# Designing a minibinder for an Archangium DUF3224 protein

The target is a DUF3224 domain-containing protein from Archangium.

Target sequence: METTREVKAVFSISGWDEQPYAETDGVKLAKARYTKSYRGDLEGASVTESLMVYCTEGSATFVELERFEGRVLGRSGSFVIHSEGEYRAGFADSRGHIVPGTGTGELRTLTGETPYRAGHAPEHPVVFRLAFT

Starting binder sequence: GKKRAKLEMEVKVKNEKEFKEALEEFREKVIELLKKRGLDKKPKIQKRVRQFMRQAEPQYYMSQTGGELELKFSLEIISDDEVKFDLSIKQN

Co-folded model of the target and the binder:
Amino acid sequence: METTREVKAVFSISGWDEQPYAETDGVKLAKARYTKSYRGDLEGASVTESLMVYCTEGSATFVELERFEGRVLGRSGSFVIHSEGEYRAGFADSRGHIVPGTGTGELRTLTGETPYRAGHAPEHPVVFRLAFT
Amino acid sequence: GKKRAKLEMEVKVKNEKEFKEALEEFREKVIELLKKRGLDKKPKIQKRVRQFMRQAEPQYYMSQTGGELELKFSLEIISDDEVKFDLSIKQN
């Protein structure tokens, strides 16, 4: 049985730091780190660590771990999101889920997932489908 | 000797237009160095230059961050058939 709720927030990105670390025949690997500041049904901040592959045709694929700290619907704590996605033609499109067993405090039983499509900065709307079990 | 060379360019940009201008400025410096070394017409080198230009993605970085970025471009000529490009990006 699902008791999933739809939860809405907006985030902005800051502190982007990206360094390439390998290249073979035009295929580039890079590491990035950045911060998100959330407002709405999530209130707080997160730090994301991202691994990126840039293809020779100008697209990218990435995987990310994001650690959020703050409040979700007024409940305080932290958790980790595992996401993956791709960038093409000016847009990033990703999907993620809350890593089981990473919730702390009032978020200890939090589960859920989020699809995400990047919009224009400075603000990015996001919807989570969450449950507290 | 004349086989190995490095070119670096560091610049701050605040929007997509400035990013594109910086990228084109770097490209011009790259081509000038390659001509000096007799490498600008080599097909493999031309291909790598085109790949780097496509991978820089000014629209992507500006759309995600919305702020001023510090860019560090580099080129290293490794041999007559090999060049290495890097682009590092930092938002403070």
């Amino acid at each position: 049985m699902e008791t999933t709720r739809e939860v809405k927030a907006v985030f902005s990105i800051s502190g982007w730091d990206e360094q390439p670390y390998a290249e073979t025949d035009g295929v580039k690997l890079a590491k990035a780190r950045y911060t998100k500041s959330y407002r709405g049904d999530l209130e707080g901040a997160s730090v994301t660590e991202s691994l990126m592959v840039y293809c020779t045709e100008g697209s990218a694929t990435f995987v990310e771990l994001e650690r959020f700290e703050g409040r979700v619907l007024g409940r305080s704590g932290s958790f980790v999101i595992h996401s993956e996605g791709e960038y093409r033609a000016g847009f990033a499109d990703s999907r993620g889920h809350i890593v089981p067993g990473t919730g702390t405090g009032e978020l200890r039983t939090l589960t859920g997932e989020t699809p995400y499509r990047a919009g224009h900065a400075p603000e990015h709307p996001v919807v989570f489908r969450l449950a507290f079990t | 000797g004349k086989k190995r060379a490095k070119l670096e360019m560091e610049v701050k940009v605040k929007n997509e237009k400035e990013f594109k201008e910086a990228l084109e400025e770097f490209r011009e410096k790259v081509i000038e160095l390659l001509k000096k070394r007799g490498l600008d017409k080599k097909p493999k080198i031309q291909k790598r230059v085109r790949q780097f230009m496509r991978q820089a993605e000014p629209q992507y970085y500006m759309s995600q961050t919305g702020g001023e970025l510090e860019l560090k471009f580099s080129l290293e000529i490794i041999s007559d058939d090999e060049v290495k490009f890097d682009l590092s990006i930092k938002q403070n």

All structures and binding effects described here are computed, not measured.

## 1. Ser88

Problem: Binder Ser88, on the third strand, hydrogen bonds to target Gln19. What follows from changing serine 88 to histidine?

Solution: Computed binding stays about the same, so the parent sequence (the best so far) is kept. Histidine rests against target Gln19 and hydrogen bonds to Asp17, apparently an even trade.

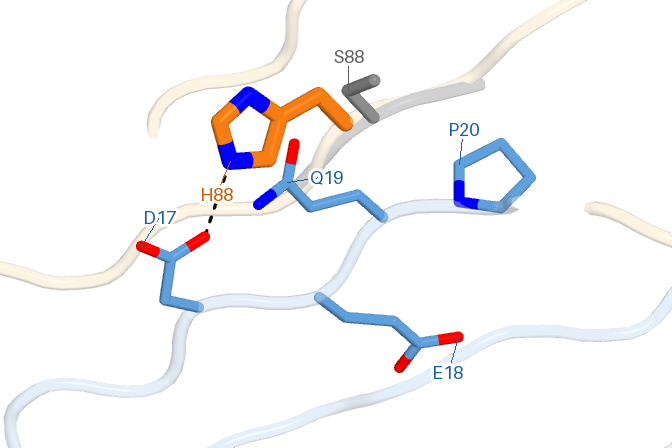
Serine 88 to histidine near target Asp17, Glu18, Gln19 and Pro20, with the old side chain gray, the new one orange and target residues blue. Throughout, dashed lines are the polar contacts of just the one model drawn; a bond that most other predictions lack is treated as absent in the text.

## 2. Asp86

Problem: On the same strand, binder Asp86 lies against target Pro20. What does changing aspartate 86 to asparagine do?

Solution: Predicted binding is essentially unchanged, and the parent sequence stays. The similarly shaped asparagine also touches Pro20, a contact that probably needs no charge.

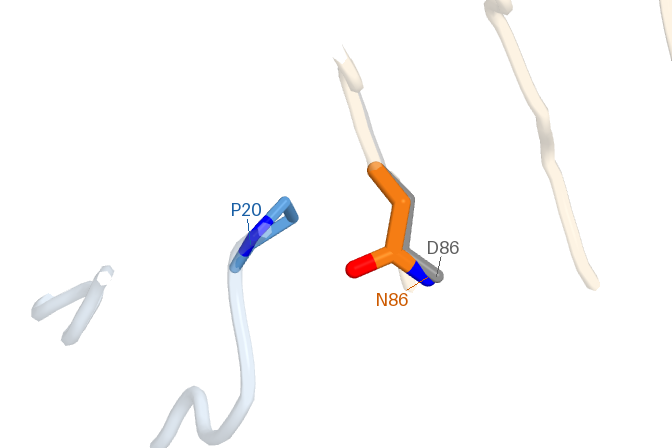
Aspartate 86 to asparagine beside target Pro20.

## 3. Ser88

Problem: Binder Ser88 has its hydrogen bond to target Gln19. How does changing serine 88 to valine affect binding?

Solution: The candidate is expected to bind about as well as the parent sequence, which is retained. Valine only grazes target Glu18, Gln19 and Pro20, suggesting that serine's bond contributes little.

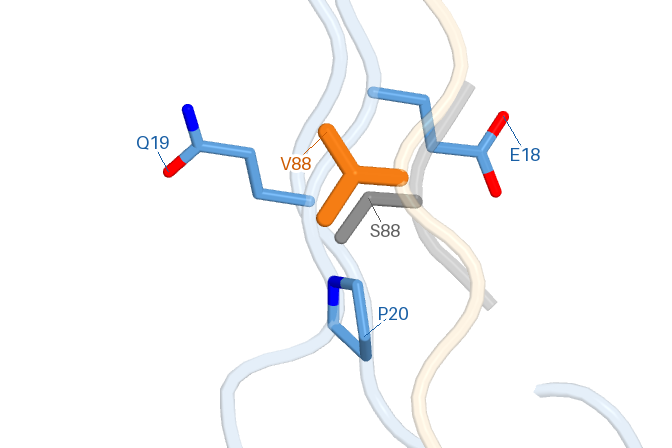
Serine 88 to valine near target Glu18, Gln19 and Pro20.

## 4. Gln59 and Ser63

Problem: Binder Gln59, in the second helix, touches target Gly90, and loop residue Ser63 shares a backbone hydrogen bond with target Ala121. What comes of changing glutamine 59 to histidine and serine 63 to threonine?

Solution: Computed binding holds steady, and neither change is kept. Histidine hydrogen bonds to target Glu18 and Tyr54, and threonine meets Trp16. Binder Glu57 loses its hold on target Tyr87, so gains and losses may cancel.

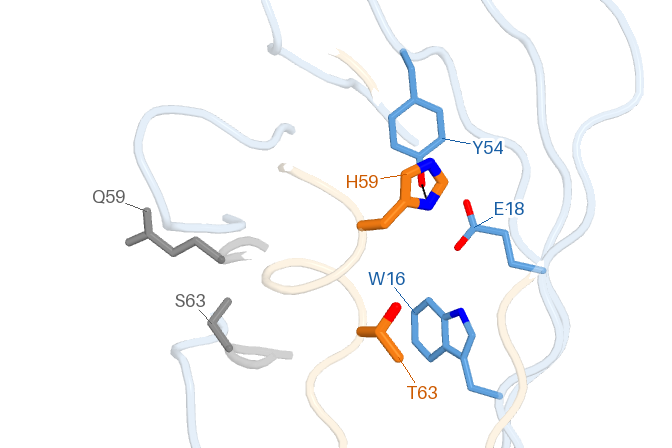
Glutamine 59 to histidine and serine 63 to threonine near target Trp16, Glu18 and Tyr54, with the old binder laid onto the new pose.

## 5. Gln55 and Glu57

Problem: In the second helix, binder Gln55 hydrogen bonds to the target backbone at Gly26 and Cys55, and binder Glu57 bonds to and lies against target Tyr87. What if the candidate changes glutamine 55 to asparagine and glutamate 57 to asparagine?

Solution: The pair is predicted to weaken binding and is dropped. The candidate cannot be placed reliably on the target, so its contacts are unknown. Shorter side chains might fall short of their partners, but neither change can be singled out.

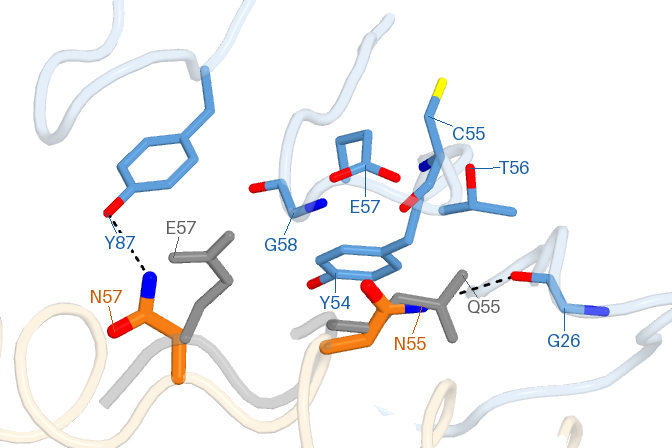
Glutamine 55 to asparagine and glutamate 57 to asparagine near target Gly26, Tyr54, Cys55, Thr56, Glu57, Gly58 and Tyr87.

## 6. Tyr61 and Ile89

Problem: Binder Tyr61, in the second helix, lies against target Trp16 and Glu18 and hydrogen bonds to Glu18 and Tyr54. Binder Ile89, on the third strand, pairs its backbone with target Glu18. What results from changing tyrosine 61 to histidine and isoleucine 89 to leucine?

Solution: Computed binding goes up sharply, and this candidate becomes the parent sequence. Histidine hydrogen bonds to target Tyr87 and touches Gly90. Leucine keeps the backbone pairing and adds packing against Glu18. Binder Gln55 and Pro58 gain contacts with target Tyr54, while binder Glu57 releases target Tyr87. The helix may sit better with a smaller ring at 61, though the credit belongs to the pair.

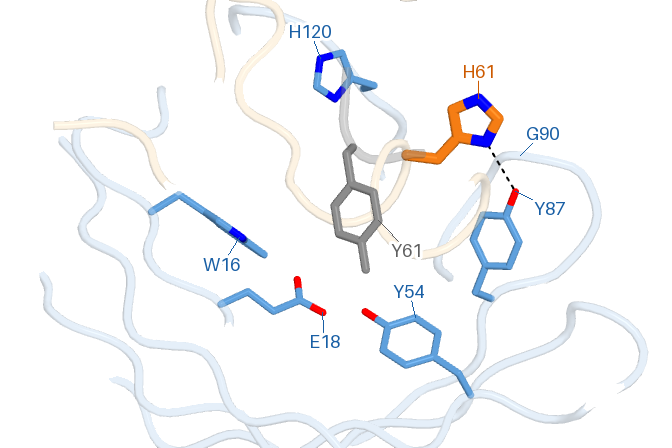
Tyrosine 61 to histidine among target Trp16, Glu18, Tyr54, Tyr87, Gly90 and His120.

## 7. Phe73

Problem: Binder Phe73, on the second strand, makes no lasting contact with the target. What is the effect of changing phenylalanine 73 to leucine?

Solution: This candidate is expected to be a weaker binder and is set aside. Leucine makes no lasting target contact either, but binder Leu89 stops packing against target Glu18. The larger ring may support the binder's fold.

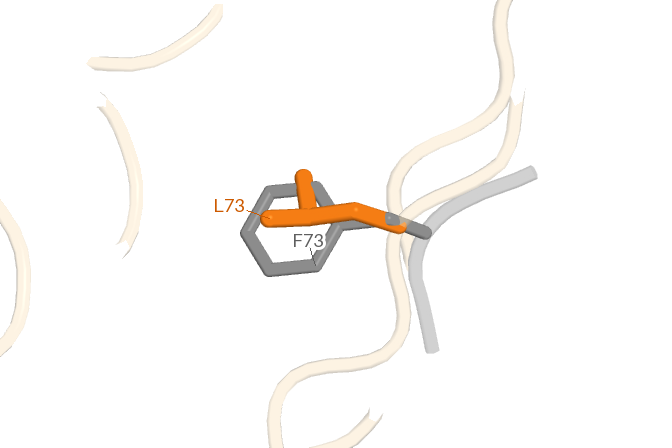
Phenylalanine 73 to leucine, with no target residue close enough to draw.

## 8. Ser63

Problem: Binder Ser63 now touches target Trp16 and hydrogen bonds to His120. What happens on changing serine 63 to asparagine?

Solution: The change is predicted to boost binding and is carried forward. Asparagine keeps both interactions and adds packing and a backbone hydrogen bond with His120. Binder Gln64 gains a hydrogen bond to target Tyr34 and contacts with Trp16 and His124, although binder Tyr60 and Gly66 lose backbone bonds to His120. The amide probably settles the loop in a way that brings its neighbor into play.

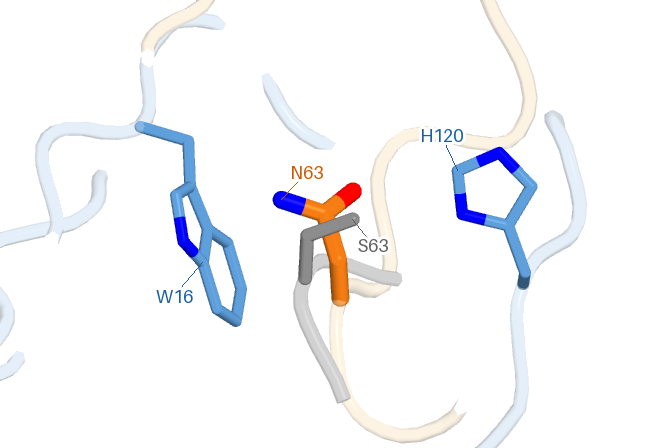
Serine 63 to asparagine beside target Trp16 and His120.

## 9. Pro58

Problem: Within the second helix, binder Pro58 sits against target Tyr54 and Tyr87. How does the design respond to changing proline 58 to alanine?

Solution: A stronger binder is expected, and Ala58 joins the parent sequence. Alanine touches the same tyrosines. Binder Thr65 and Gly66 gain backbone hydrogen bonds to target His120 and Ala121, and binder Asp86 forms a salt bridge with target Lys28, though some packing is lost. Alanine has the backbone NH that proline lacks, so it may relax the helix and reposition the following loop.

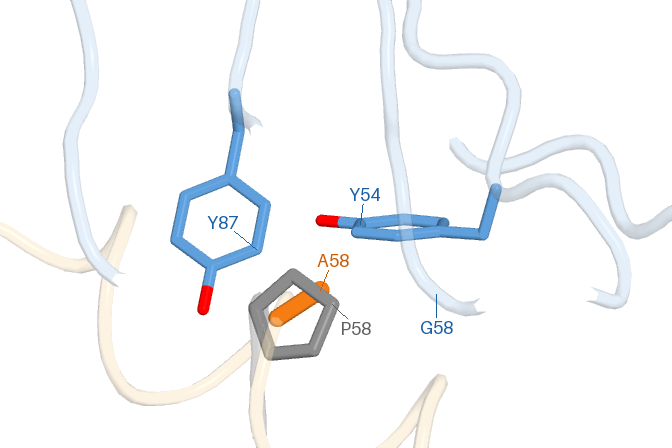
Proline 58 to alanine near target Tyr54, Gly58 and Tyr87.

## 10. Glu10 and Glu68

Problem: Neither binder Glu10, on the first strand, nor Glu68, in the loop, steadily touches the target. What about changing glutamate 10 to lysine and glutamate 68 to proline?

Solution: Predicted binding hardly moves, so the parent sequence stands. Both new residues stay off the interface, which probably explains the tolerance.

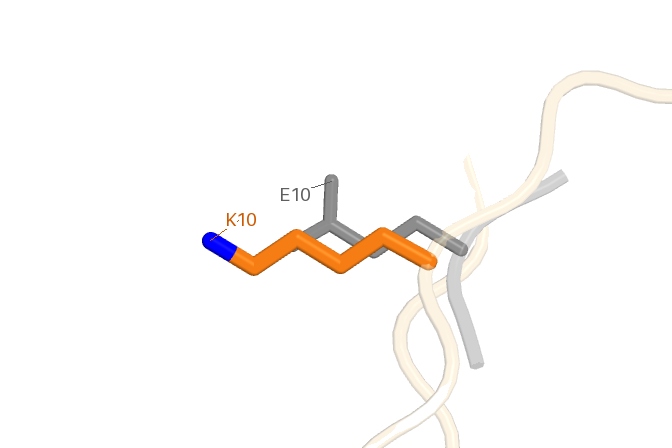
Glutamate 10 to lysine, with no target residue near enough to show.

## 11. Asn63

Problem: Binder Asn63 lies against target Trp16 and His120 and hydrogen bonds to the latter. What does changing asparagine 63 to threonine bring?

Solution: Computed binding goes down, and asparagine stays. Threonine still touches Trp16 and bonds to His120 but no longer packs against the histidine, and binder Gln64 loses target Trp16 and Tyr34. Like serine, it seems to lack the amide's reach.

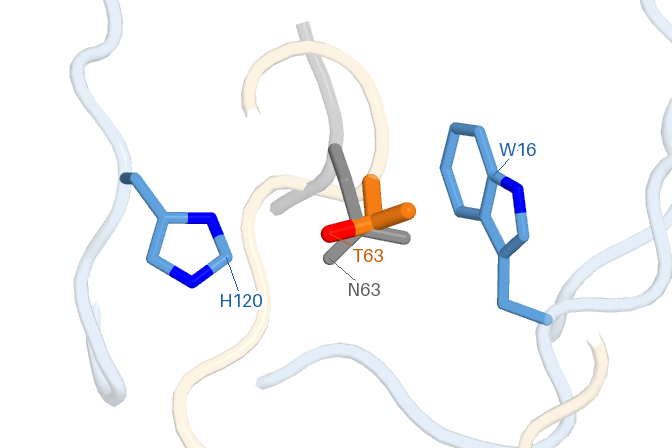
Asparagine 63 to threonine beside target Trp16 and His120.

## 12. Arg54 and Asn63

Problem: Binder Arg54, in the second helix, hydrogen bonds to the backbone of target Thr56 and touches target Glu57. Binder Asn63 contacts target Trp16 and His120. What follows from changing arginine 54 to proline and asparagine 63 to phenylalanine?

Solution: Together they are predicted to diminish binding greatly, and both are discarded. Proline only brushes target Glu57 and Gly58. Phenylalanine keeps the packing but bonds to His120 only through its backbone. A disturbed helix, lost side-chain hydrogen bonds or both could be responsible.

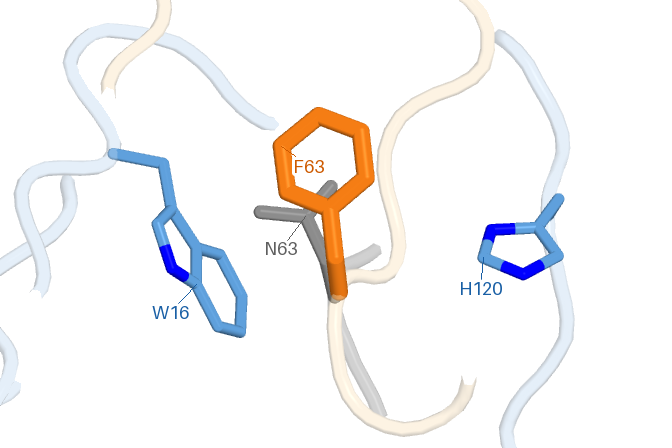
Asparagine 63 to phenylalanine beside target Trp16 and His120.

## 13. Phe85

Problem: The backbone of binder Phe85, on the third strand, hydrogen bonds to target Lys28. How does changing phenylalanine 85 to tryptophan turn out?

Solution: Computed binding is about level, and the change is not adopted. Tryptophan keeps the bond and adds packing against Lys28, perhaps offset by the loss of backbone bonds at binder Thr65, Gly66 and Gln91.

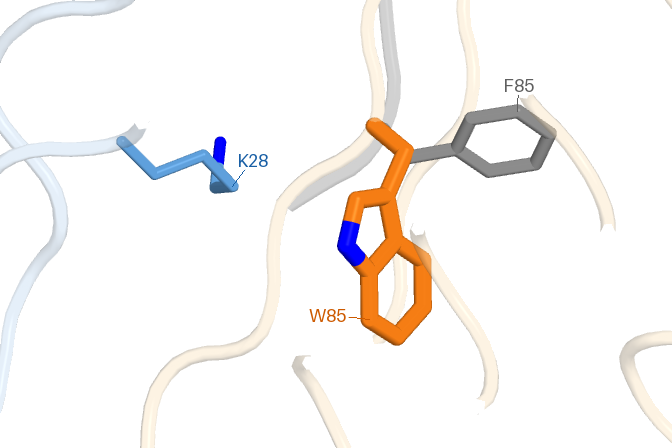
Phenylalanine 85 to tryptophan beside target Lys28.

## 14. Gly66 and Gln91

Problem: Binder Gly66, in the loop, pairs its backbone with target Ala121. Binder Gln91, on the third strand, pairs with target Trp16 and hydrogen bonds to the Ile13 backbone. What comes of changing glycine 66 to glutamine and glutamine 91 to asparagine?

Solution: The candidate is expected to be a much weaker binder and is dropped. Gln66 bonds to the Ala121 backbone and touches target Pro122, but the backbone pairing is gone. Asn91 keeps only the Trp16 pairing. The loop may need glycine's flexibility, or position 91 glutamine's length.

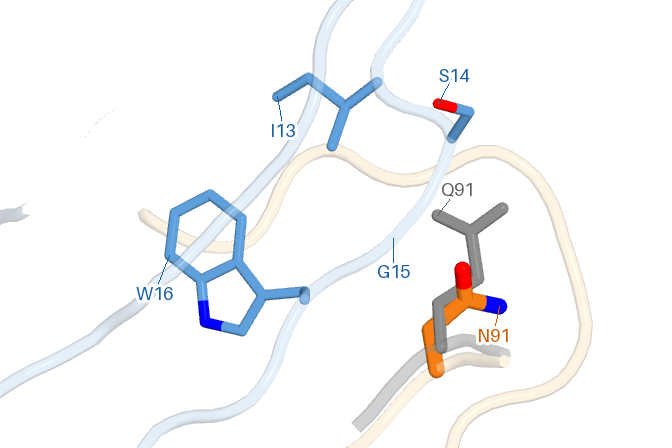
Glutamine 91 to asparagine near target Ile13, Ser14, Gly15 and Trp16.

## 15. Leu89

Problem: Binder Leu89 packs against target Glu18 and pairs with its backbone. What does changing leucine 89 to phenylalanine do?

Solution: Computed binding goes down steeply, so leucine remains. The ring touches target Trp16 and Glu18, but the backbone pairing disappears, as do hydrogen bonds from binder Phe85 and Ser88. Its bulk probably pushes the strand out of position.

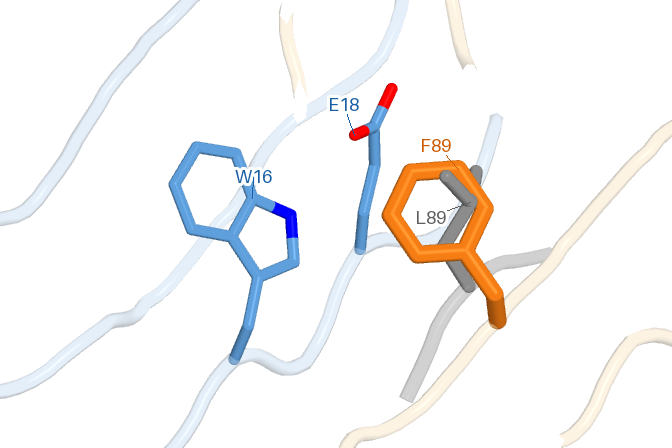
Leucine 89 to phenylalanine beside target Trp16 and Glu18.

## 16. Asn63 and Leu89

Problem: Binder Asn63 contacts target Trp16 and His120, and binder Leu89 pairs with target Glu18. What if the candidate changes asparagine 63 to serine and leucine 89 to lysine?

Solution: This is predicted to weaken binding severely, and the parent sequence is kept. Serine still bonds to His120 but no longer packs against it. Lysine forms a salt bridge with Glu18, while the backbone pairing and binder Gln59's bond to Glu18 vanish. Candidate 8 suggests that serine explains some of the drop, and the salt bridge apparently cannot make up for the losses.

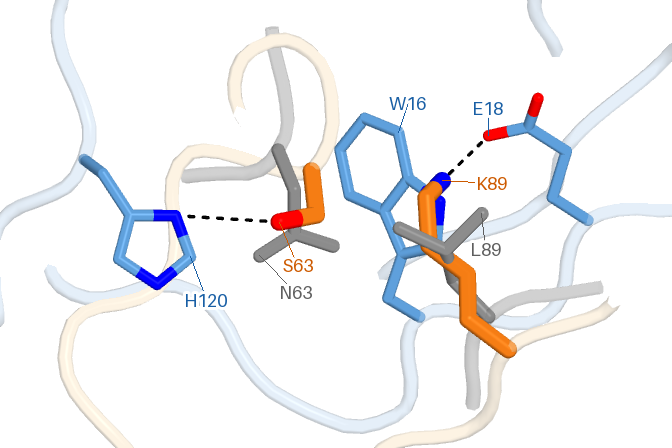
Leucine 89 to lysine and asparagine 63 to serine near target Trp16, Glu18 and His120.

## 17. Leu69 and Lys84

Problem: Binder Leu69, on the second strand, grazes target His120, and binder Lys84, on the third, grazes target Glu23. What results from changing leucine 69 to glutamate and lysine 84 to glutamate?

Solution: A far weaker binder is expected, and neither change survives. Both contacts remain marginal and do not explain the result. Added negative charge may suit this acidic target surface poorly, or losing leucine may unsettle the fold.

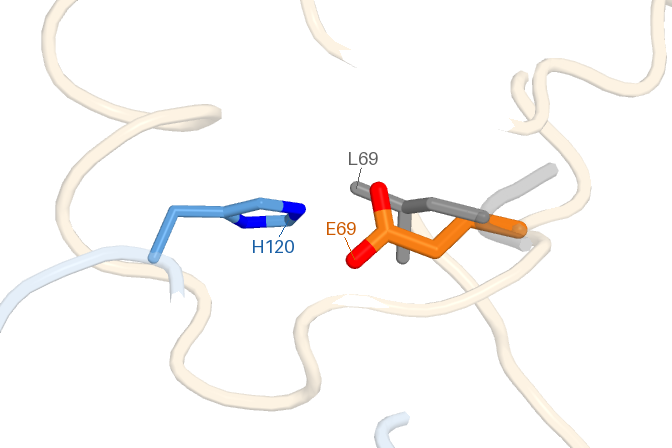
Leucine 69 to glutamate near target His120.

## 18. Asn63 and Gln91

Problem: The amides of binder Asn63 and Gln91 hydrogen bond to target His120 and the Ile13 backbone, respectively. What happens on changing asparagine 63 to isoleucine and glutamine 91 to valine?

Solution: The pair is predicted to diminish binding heavily and is left behind. Both residues touch target Trp16, and valine also meets Gly15, but only their backbones form hydrogen bonds. Nonpolar packing seems a poor substitute at one or both sites.

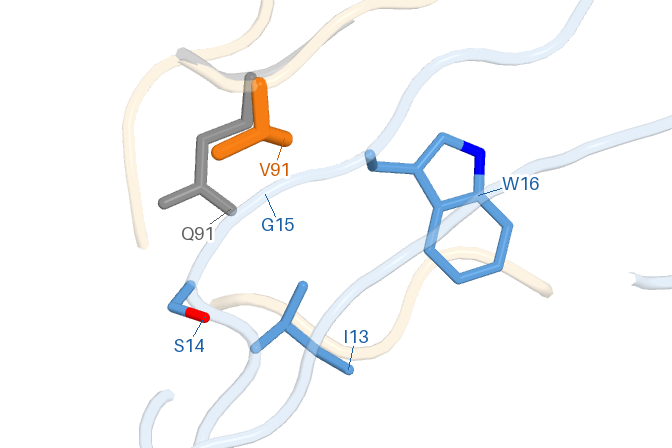
Glutamine 91 to valine near target Ile13, Ser14, Gly15 and Trp16.

## 19. Gln59

Problem: Binder Gln59 now hydrogen bonds to target Glu18 and lies against Tyr54. What is the effect of changing glutamine 59 to leucine?

Solution: Computed binding goes down by a wide margin, and glutamine is retained. Leucine touches both residues but cannot hydrogen bond with its side chain, and binder Gln64 loses target Tyr34 and His124. Since histidine bonds to Glu18 and is tolerated in candidate 4, this site probably wants a hydrogen bond donor.

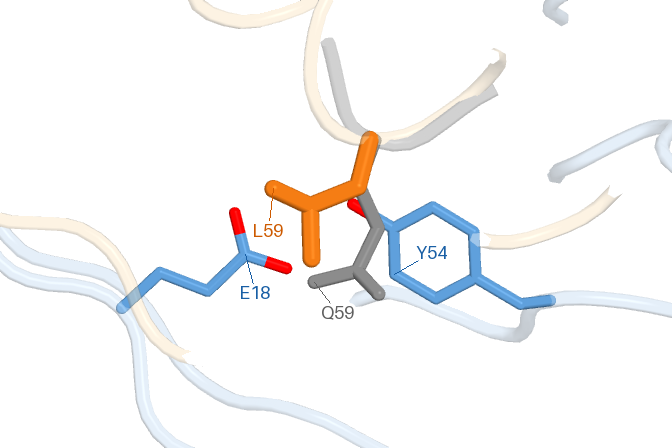
Glutamine 59 to leucine beside target Glu18 and Tyr54.

## What this target wants from a binder

The best design is candidate 9, which is predicted to bind far more strongly than the start and has a confidently modelled interface. It carries tyrosine 61 to histidine, isoleucine 89 to leucine, serine 63 to asparagine and proline 58 to alanine.

Final binder sequence: GKKRAKLEMEVKVKNEKEFKEALEEFREKVIELLKKRGLDKKPKIQKRVRQFMRQAEAQYHMNQTGGELELKFSLEIISDDEVKFDLSLKQN

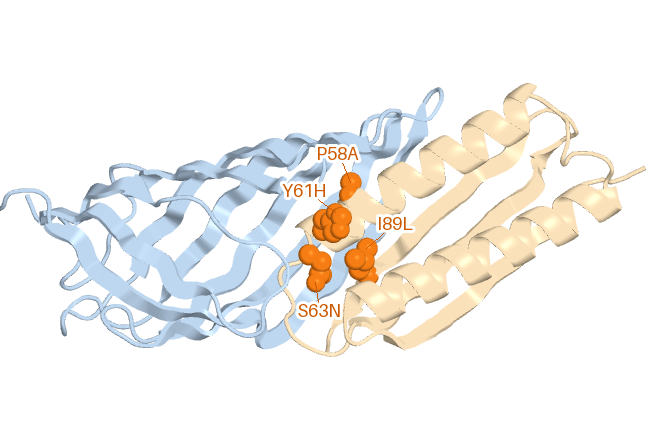
The final complex, with the target pale blue, the binder pale orange and side chains that differ from the start as orange spheres.

Along the binder's second helix, the predictions favor alanine over proline at 58, against target Tyr54 and Tyr87, and a donor at 59 for target Glu18. His61, tested only together with Leu89, bonds to target Tyr87. Binder Arg54 and Gln55 reach the target backbone, while Arg48 forms a salt bridge with target Glu23 and Met62 packs among aromatic rings, though these last two are never varied.

In the binder's loop, asparagine is preferred at 63, against target Trp16 and His120. Binder Gln64 also appears important, since every weaker candidate made from the final design loses its bond to target Tyr34.

On the third strand, the predictions favor keeping the backbone pairing of binder Leu89 and Gln91 with target Glu18 and Trp16. Binder positions 85, 86 and 88 tolerate the changes tried. Avoid a bulky ring at 89, leucine at 59 or 73, and serine or threonine at 63. Proline at 54, shorter side chains at 55, 57 or 91, glutamine at 66, lysine at 89 and glutamate at 69 or 84 also call for caution, although each is tested only as part of a pair.